# Side-chain replacements in a nanobody directed at a bacterial N-acetyltransferase domain

A binder for this site must cover a mostly helical surface of mixed chemistry, where aliphatic side chains lie close to histidines, aspartates and arginines. The problem is to bury the nonpolar groups without depriving the polar ones of partners. The target is a bacterial N-acetyltransferase domain-containing protein, and the binder is a nanobody (VHH). All structures and binding changes described here are computed, not measured.

Target sequence: MLKIRPEALTDIPAIHHVHSLAFGRVNEADLVDALRRVGTLTISLVAVQAQRVVGHIAFSPVTIVSDTAAVEAIGLASMAVLPDYQRQGIGSQLVQAGLATCGKTR

Starting nanobody: QVQLVETGGGLVQAGGSLRLSCATSGFKDDYNYLGWYRQAPGKERELVASISHKKYAGYADSVKGRFTISRDNAKNTISLEMNSLKPDDTAVYYCNIIYYDETINRNWGQGTQVTVSS

Folding the sequences together gives this model.
């Protein structure tokens, strides 16, 4: 049964592993660590199945610049699902949970 | 073969400070997360601080603002600066690799006792 919840301290290496495997490189995993260090990892949710972190989604502050204004918002920083768990709806559930969390904060 | 040696524990009064050190050897992967765990009598071992090879640190809520983890990759050591110590911090402190999969077996060192008197 899939569970989506906020990250815990013990999840940090698993989160890094998920992004590293999904992207085939460490850049996105390191970005998540960097955002956490500077306090801009606004929303960080893990997808857990059978006690294993199989997916993760991160949101951080962004400034959206248009012809008429600059607007502060929360944007998707990175999302990943372990390769063996892809195409099972986990990514969609992470996005839906992340957007629901953003709606609560306006 | 992975070896972990914890030092720096002792008896200190509440409000005091200690600095723990861990010498590590035998690790094959420069990207490993390392951390400090503690185990108080009758309790499960808990992770209190973590640090990546790039020195990105994380902390348990119970120690945030009081504890600082650091890592010297050239010397293969990690340290834990503990300030504003409380009796609840009394525990044996261990360092280890933090694996992405909790089922991976780990060898633990002897640990170092920290005792905080009120």
């Amino acid at each position: 049964m899939l569970k989506i919840r906020p990250e815990a301290l013990t999840d940090i290496p698993a989160i890094h592993h998920v992004h590293s495997l999904a992207f085939g490189r460490v850049n996105e995993a390191d970005l998540v660590d960097a955002l956490r260090r500077v306090g801009t990892l606004t929303i960080s949710l893990v997808a857990v199945q059978a006690q294993r972190v199989v997916g993760h989604i991160a949101f951080s502050p962004v400034t959206i610049v248009s012809d008429t204004a600059a607007v502060e918002a929360i944007g998707l920083a990175s999302m990943a699902v372990l390769p063996d768990y892809q195409r099972q709806g986990i990514g969609s559930q992470l996005v839906q949970a992340g957007l629901a969390t953003c709606g609560k904060t306006r | 073969q992975v070896q972990l040696v914890e030092t720096g524990g002792g008896l200190v009064q509440a409000g005091g400070s200690l600095r723990l050190s861990c010498a590590t050897s035998g690790f094959k992967d420069d990207y490993n997360y390392l951390g400090w765990y503690r185990q108080a009598p009758g309790k499960e071992r808990e992770l209190v601080a973590s640090i990546s090879h790039k020195k990105y640190a994380g902390y348990a809520d119970s120690v945030k603002g009081r504890f600082t983890i650091s890592r010297d990759n050239a010397k293969n050591t990690i340290s834990l600066e503990m300030n504003s110590l409380k009796p609840d911090d009394t525990a044996v402190y261990y360092c280890n690799i933090i694996y992405y999969d909790e089922t991976i077996n780990r060898n633990w060192g002897q640990g170092t006792q920290v005792t905080v008197s009120s």

Numbering is sequential along each chain. Each mutant is made from, and compared with, the best design so far, called the working design.

## 1. S52R

Binder Ser52, in CDR2, only grazes target Asp33. With S52R, the binder is predicted to hold the target about as tightly as before. The arginine hydrogen-bonds to target His16 and forms salt bridges with Asp30 and Asp33, but binder Lys54 loses its own bridge to Asp30. One charge pairing may simply displace another, and the serine stays.

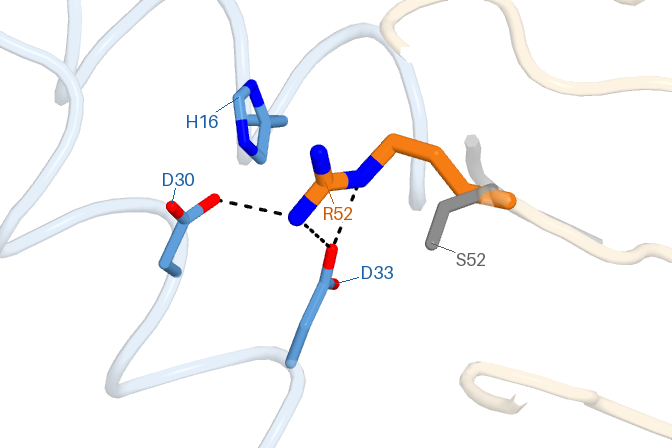
S52R with target His16, Asp30 and Asp33; in the close-ups, old side chains are gray, new ones orange and target residues blue. These views use one predicted model apiece and draw its polar contacts as dashes; the text goes by what most predictions agree on, which may be fewer bonds.

## 2. S50G

Binder Ser50, also in CDR2, lightly contacts target Leu9 and Ile12. The model suggests that S50G leaves affinity far lower. No reliable pose emerges, and such light contacts do not explain so large a loss.

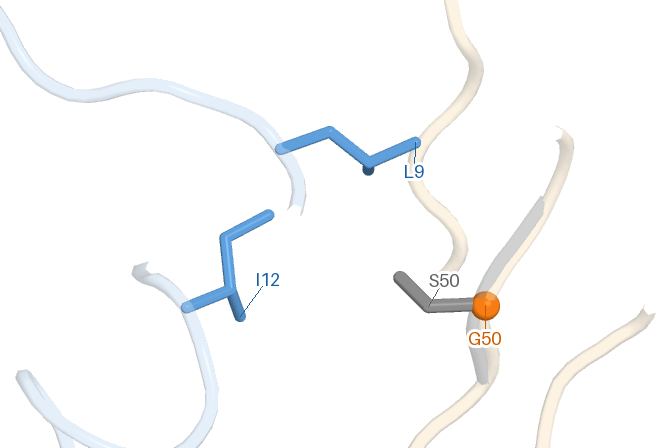
S50G laid onto the earlier design's pose, with target Leu9 and Ile12.

## 3. Y56H and Y59F

In CDR2, Tyr56 lies against target Asp33, Ala34 and Arg37, while Tyr59 brushes Leu9. The pair Y56H and Y59F is predicted to be unfavorable for binding. The mutant cannot be placed with confidence. The smaller histidine may cover the helix less well, but the two effects cannot be separated.

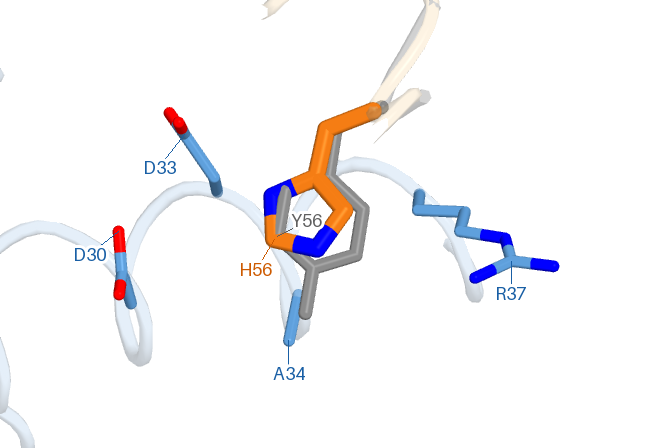
Y56H with target Asp30, Asp33, Ala34 and Arg37.

## 4. Y99W

Tyr99, in CDR3, makes only marginal contact with target Pro13. Against the working design, Y99W likely loses on binding. Its pose is uncertain, though the bulkier ring could disturb the loop's shape.

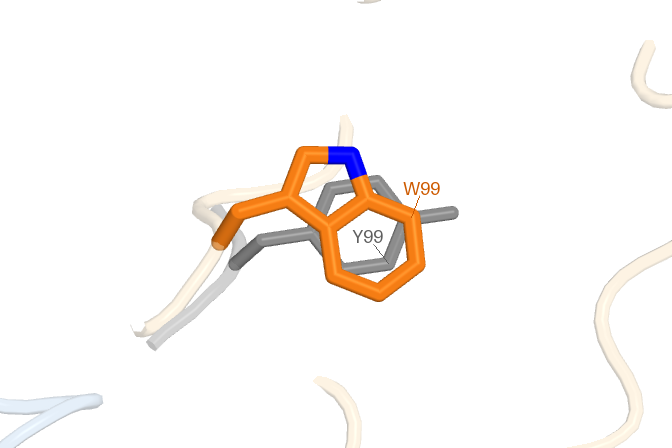
Y99W, with no target residue close enough to be drawn.

## 5. A57P

Ala57, in CDR2, has no persistent contact with the target. One would expect the A57P mutant to bind more tightly than the working design. The proline rests against target Arg37 and may also stiffen the backbone beside binder Tyr56. Elsewhere, binder Asp101 gains a salt bridge to target Arg52, and binder Lys54 packs less against Asp30. A57P is carried forward.

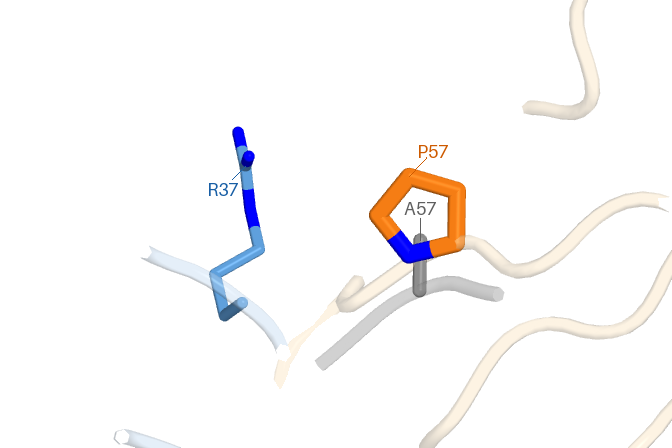
A57P with target Arg37.

## 6. I98V

Ile98, in CDR3, sits against target Pro13. For I98V, predicted binding is about level with the working design. Valine keeps the contact, suggesting that the extra carbon is dispensable. The bridge from binder Asp101 disappears without evident cost, and Ile98 is retained.

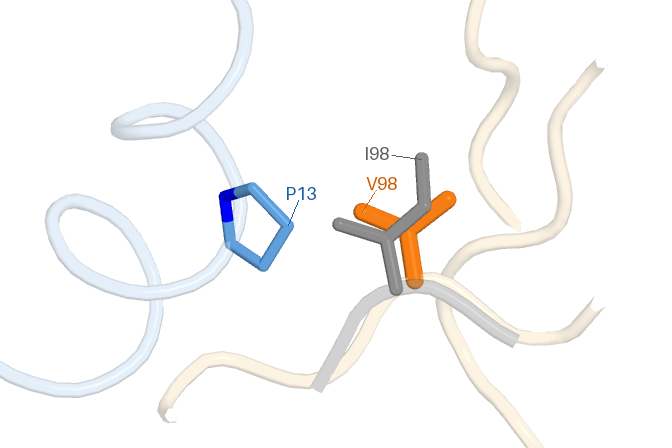
I98V with target Pro13.

## 7. S50N and Y100R

Binder Ser50 skims target Leu9, and Tyr100 of CDR3 covers Ala14 and His17. The model suggests that S50N with Y100R lowers affinity. Asn50 lightly touches Leu9, Ile12 and Pro13, whereas Arg100 only just reaches His17. Lost aromatic packing is a plausible cause, although either replacement could contribute.

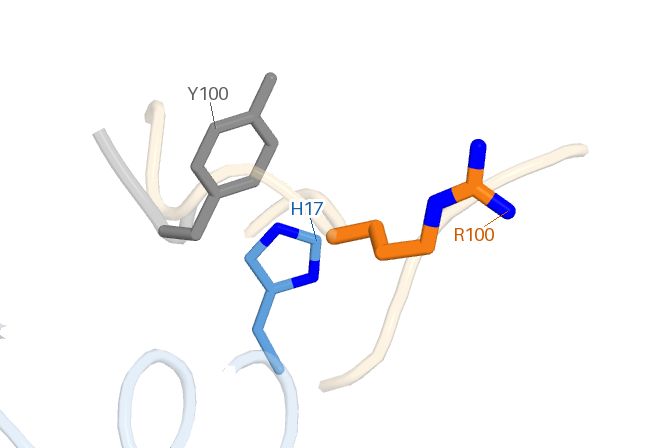
Y100R with target His17, the old binder laid onto the new pose.

## 8. G58A

Gly58, in CDR2, lies at the edge of target Leu9. G58A is computed to be favorable for binding. The alanine lightly contacts both Leu9 and Ile12, while the Asp101 bridge is lost. The added methyl may fill a small nonpolar gap or restrain the backbone. G58A joins the working design.

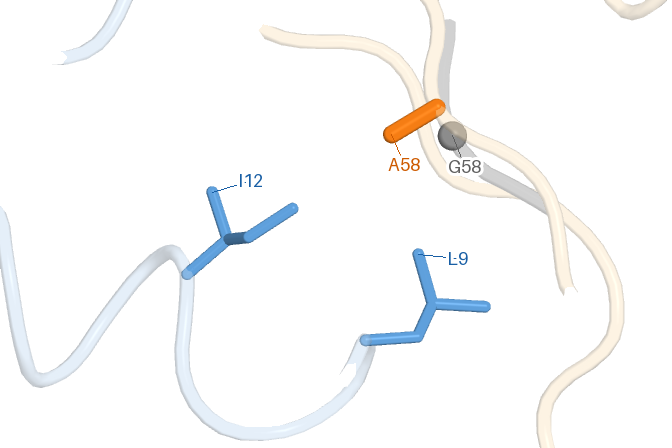
G58A with target Leu9 and Ile12.

## 9. S50Y and Y99F

Binder Ser50 grazes target Leu9 and Ile12, and Tyr99 grazes Pro13. Against the working design, S50Y with Y99F likely loses on binding by a wide margin. No dependable pose is found. A tyrosine may not fit the space that serine occupies, but Y99F cannot be ruled out.

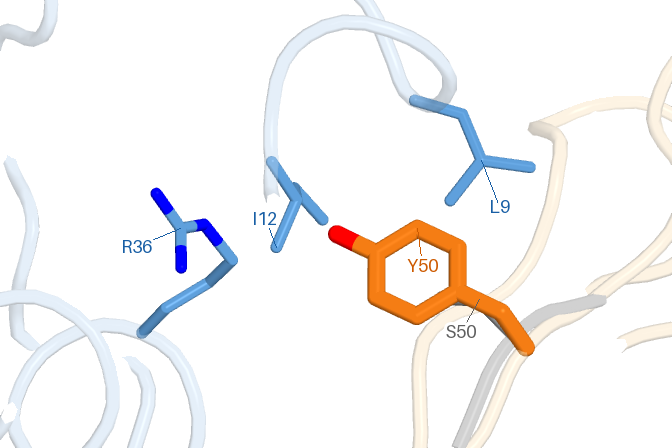
S50Y laid onto the earlier design's pose, with target Leu9, Ile12 and Arg36.

## 10. Y33F and Y100R

Tyr33, in CDR1, packs against target Ile12, Pro13 and His16 and hydrogen-bonds to Asp33. Binder Tyr100 now covers Pro13, Ala14 and His17. One would expect the mutant with Y33F and Y100R to bind far more weakly. Phe33 keeps the packing but lacks the hydrogen bond, and Arg100 retains only His17. These two losses probably compound.

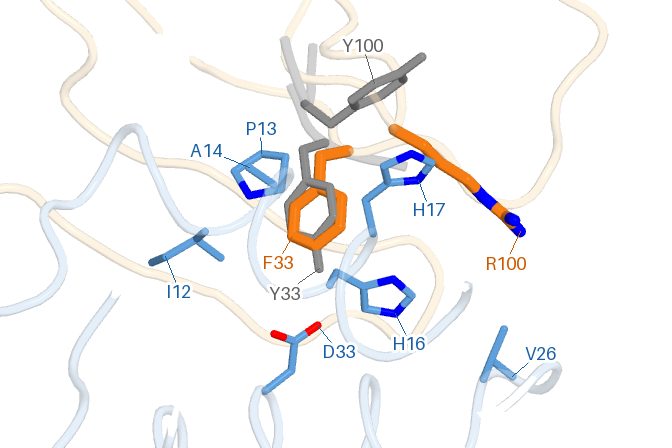
Y33F and Y100R with target Ile12, Pro13, Ala14, His16, His17, Val26 and Asp33.

## 11. Y33F

Y33F alone removes the hydroxyl with which binder Tyr33 reaches target Asp33. This mutant is predicted to bind more loosely than the working design. The ring still meets Ile12, Pro13 and His16, so the missing hydrogen bond is the likely cost. The larger loss in mutant 10 suggests a further penalty from Y100R.

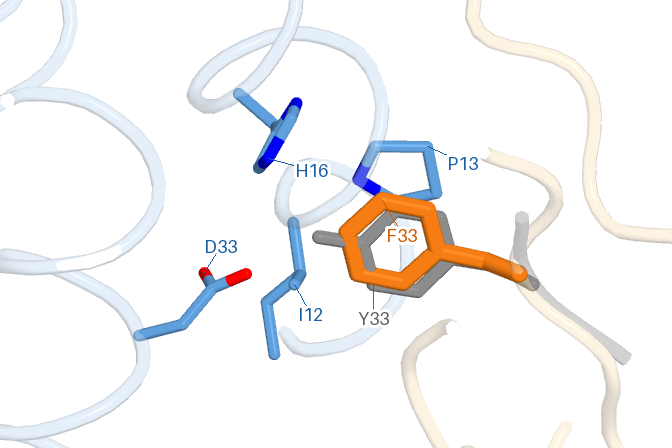
Y33F with target Ile12, Pro13, His16 and Asp33.

## 12. S50N and Y59N

Binder Ser50 and Tyr59 both skim target Leu9, and the serine also reaches Ile12. The model suggests that S50N with Y59N leaves affinity lower. Asn50 hydrogen-bonds to the backbone of Leu9, and Asn59 remains marginal. The new bond may not repay the cost of placing polar amides near a nonpolar patch.

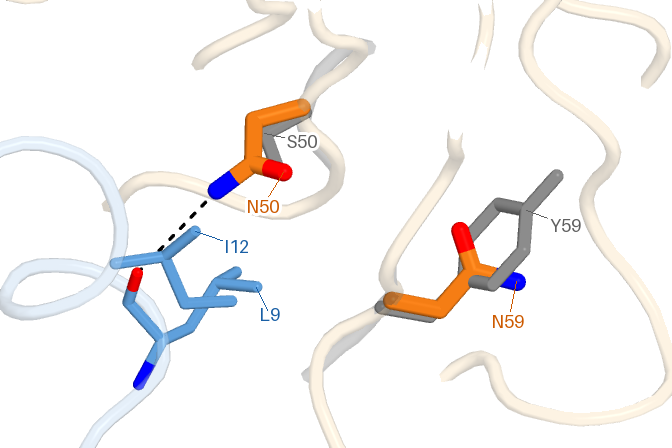
S50N and Y59N with target Leu9 and Ile12.

## 13. Y33F and Y100L

Binder Tyr33 spans target Ile12, Pro13, His16 and Asp33, while Tyr100 covers Pro13, Ala14 and His17. Y33F with Y100L is predicted to be strongly unfavorable. No trustworthy pose results. The loss exceeds that of Y33F alone, suggesting that leucine's hydrophobicity cannot stand in for the tyrosine.

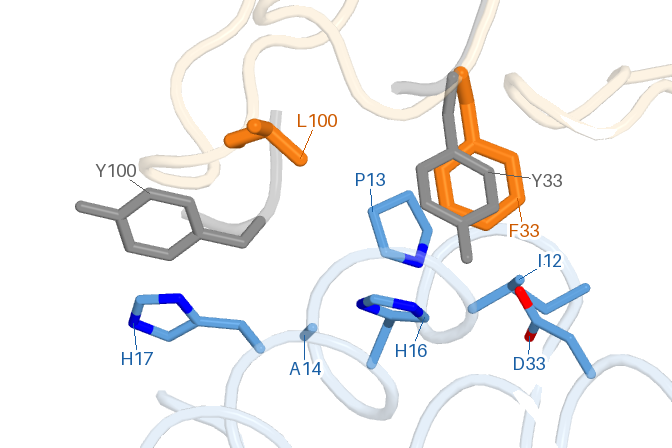
Y33F and Y100L laid onto the earlier design's pose, with target Ile12, Pro13, Ala14, His16, His17 and Asp33.

## 14. Y33F and Y99P

Binder Tyr33 supplies ring packing and the bond to target Asp33, whereas Tyr99 merely brushes Pro13. Against the working design, Y33F with Y99P likely wins on binding. Phe33 again packs without the hydrogen bond, and Pro99 contacts Pro13 only lightly. Binder Glu102 gains a salt bridge to target Arg52, and binder Lys54 packs against Asp30.

Since Y33F alone is unfavorable in the same working design, the gain points to Y99P, which may hold CDR3 in a shape suited to the site. Both replacements are carried forward.

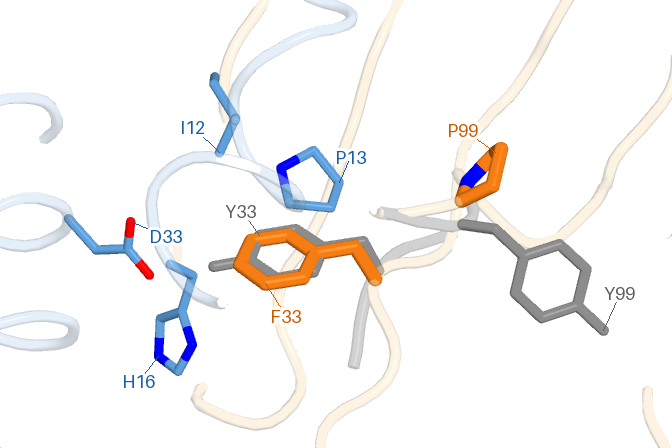
Y33F and Y99P with target Ile12, Pro13, His16 and Asp33.

## 15. A58L and Y100I

Binder Ala58 lightly touches target Leu9, Ile12 and Arg36, and Tyr100 lies on Pro13 and His17. One would expect the mutant with A58L and Y100I to bind much more weakly. Leu58 presses against Ile12 and Arg36, and Ile100 against Pro13, Ala14 and His17. However, binder Tyr56 leaves Ala34, and Asp101 takes over from Glu102 in pairing with target Arg52. Crowding at position 58, loss of the ring at 100, or both may be responsible.

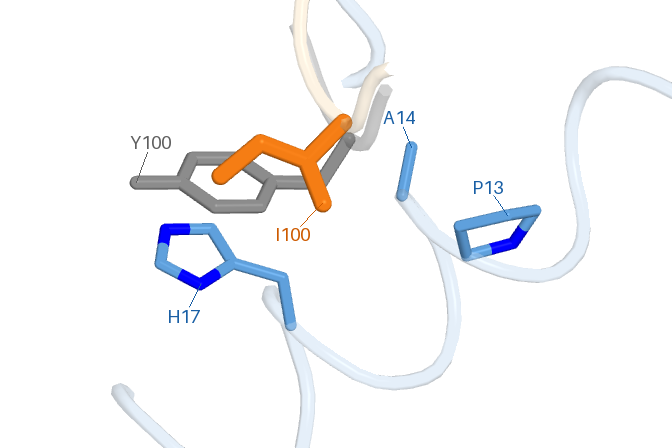
Y100I with target Pro13, Ala14 and His17.

## 16. D101I

Asp101, in CDR3, now makes only glancing contact with target Arg52. With D101I, predicted binding is looser than that of the working design. The isoleucine finds no steady partner, and the bridge from binder Glu102 vanishes. The aspartate may help orient its neighbour or add negative charge near the arginine.

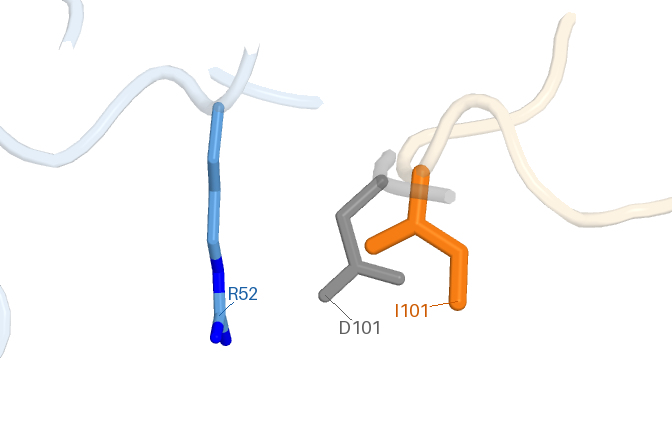
D101I with target Arg52.

## 17. F33G and Y59F

Binder Phe33 covers target Ile12, Pro13 and His16, and Tyr59 grazes Leu9. The model suggests that F33G with Y59F leaves affinity far lower. Gly33 scarcely reaches Pro13, Phe59 stays peripheral, and the Glu102 bridge is lost. Binder Tyr31 and Ile98 gain contacts with His17 and Thr10, respectively, but apparently cannot compensate. Removal of the ring at position 33 is the likelier cause, though it is not isolated.

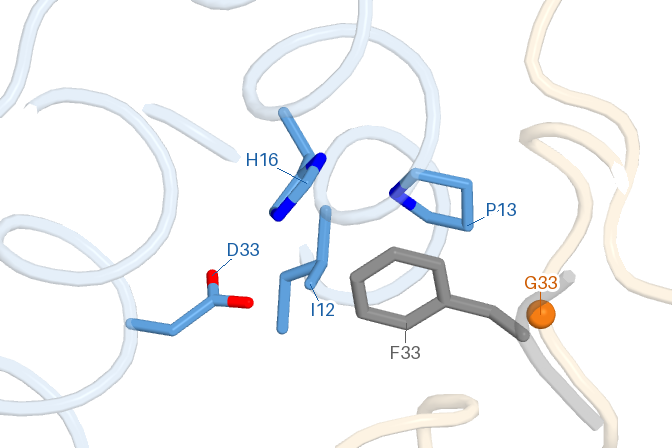
F33G with target Ile12, Pro13, His16 and Asp33.

## The final design and the requirements of the site

The best design overall is mutant 14, which carries Y33F, A57P, G58A and Y99P. It is predicted to bind far better than the starting nanobody, and its interface is modelled with confidence.

Final sequence: QVQLVETGGGLVQAGGSLRLSCATSGFKDDYNFLGWYRQAPGKERELVASISHKKYPAYADSVKGRFTISRDNAKNTISLEMNSLKPDDTAVYYCNIIPYDETINRNWGQGTQVTVSS

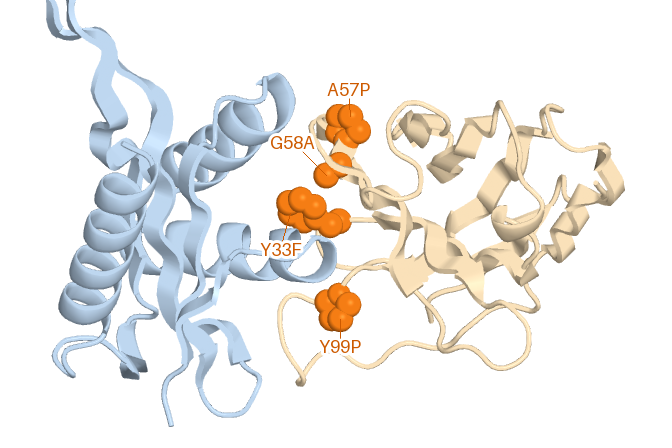
The final complex, with the target pale blue, the binder pale orange and side chains that differ from the start as orange spheres.

The predictions favor aromatic cover for the helix running from target Leu9 to His17. Binder position 33 wants a ring over Ile12, Pro13 and His16, with tyrosine preferred in the direct comparison and phenylalanine workable alongside Pro99. Tyr100 is best kept over Pro13 and His17, and position 98 accepts isoleucine or valine. Framework Leu47 on Leu9 and Thr10, and binder Tyr31 on Val26, also contribute contacts but are not varied.

On the helix bearing target Asp33, Ala34 and Arg37, the favored arrangement is binder Tyr56 followed by Pro57 and a small Ala58. Proline is also favored at position 99, probably for loop shape. Complementary charges complete the interface: binder Lys54 pairs with target Asp30, and binder Glu102, with Asp101 beside it, pairs with target Arg52.

The predictions argue against glycine at position 50, tryptophan at 99 and isoleucine at 101. Less certainly, because they appear only in pairs, they disfavor larger residues at 50 and 58, histidine at 56 and loss of the ring at 33 or 100. An added salt bridge or hydrogen bond does not by itself improve predicted binding at this site.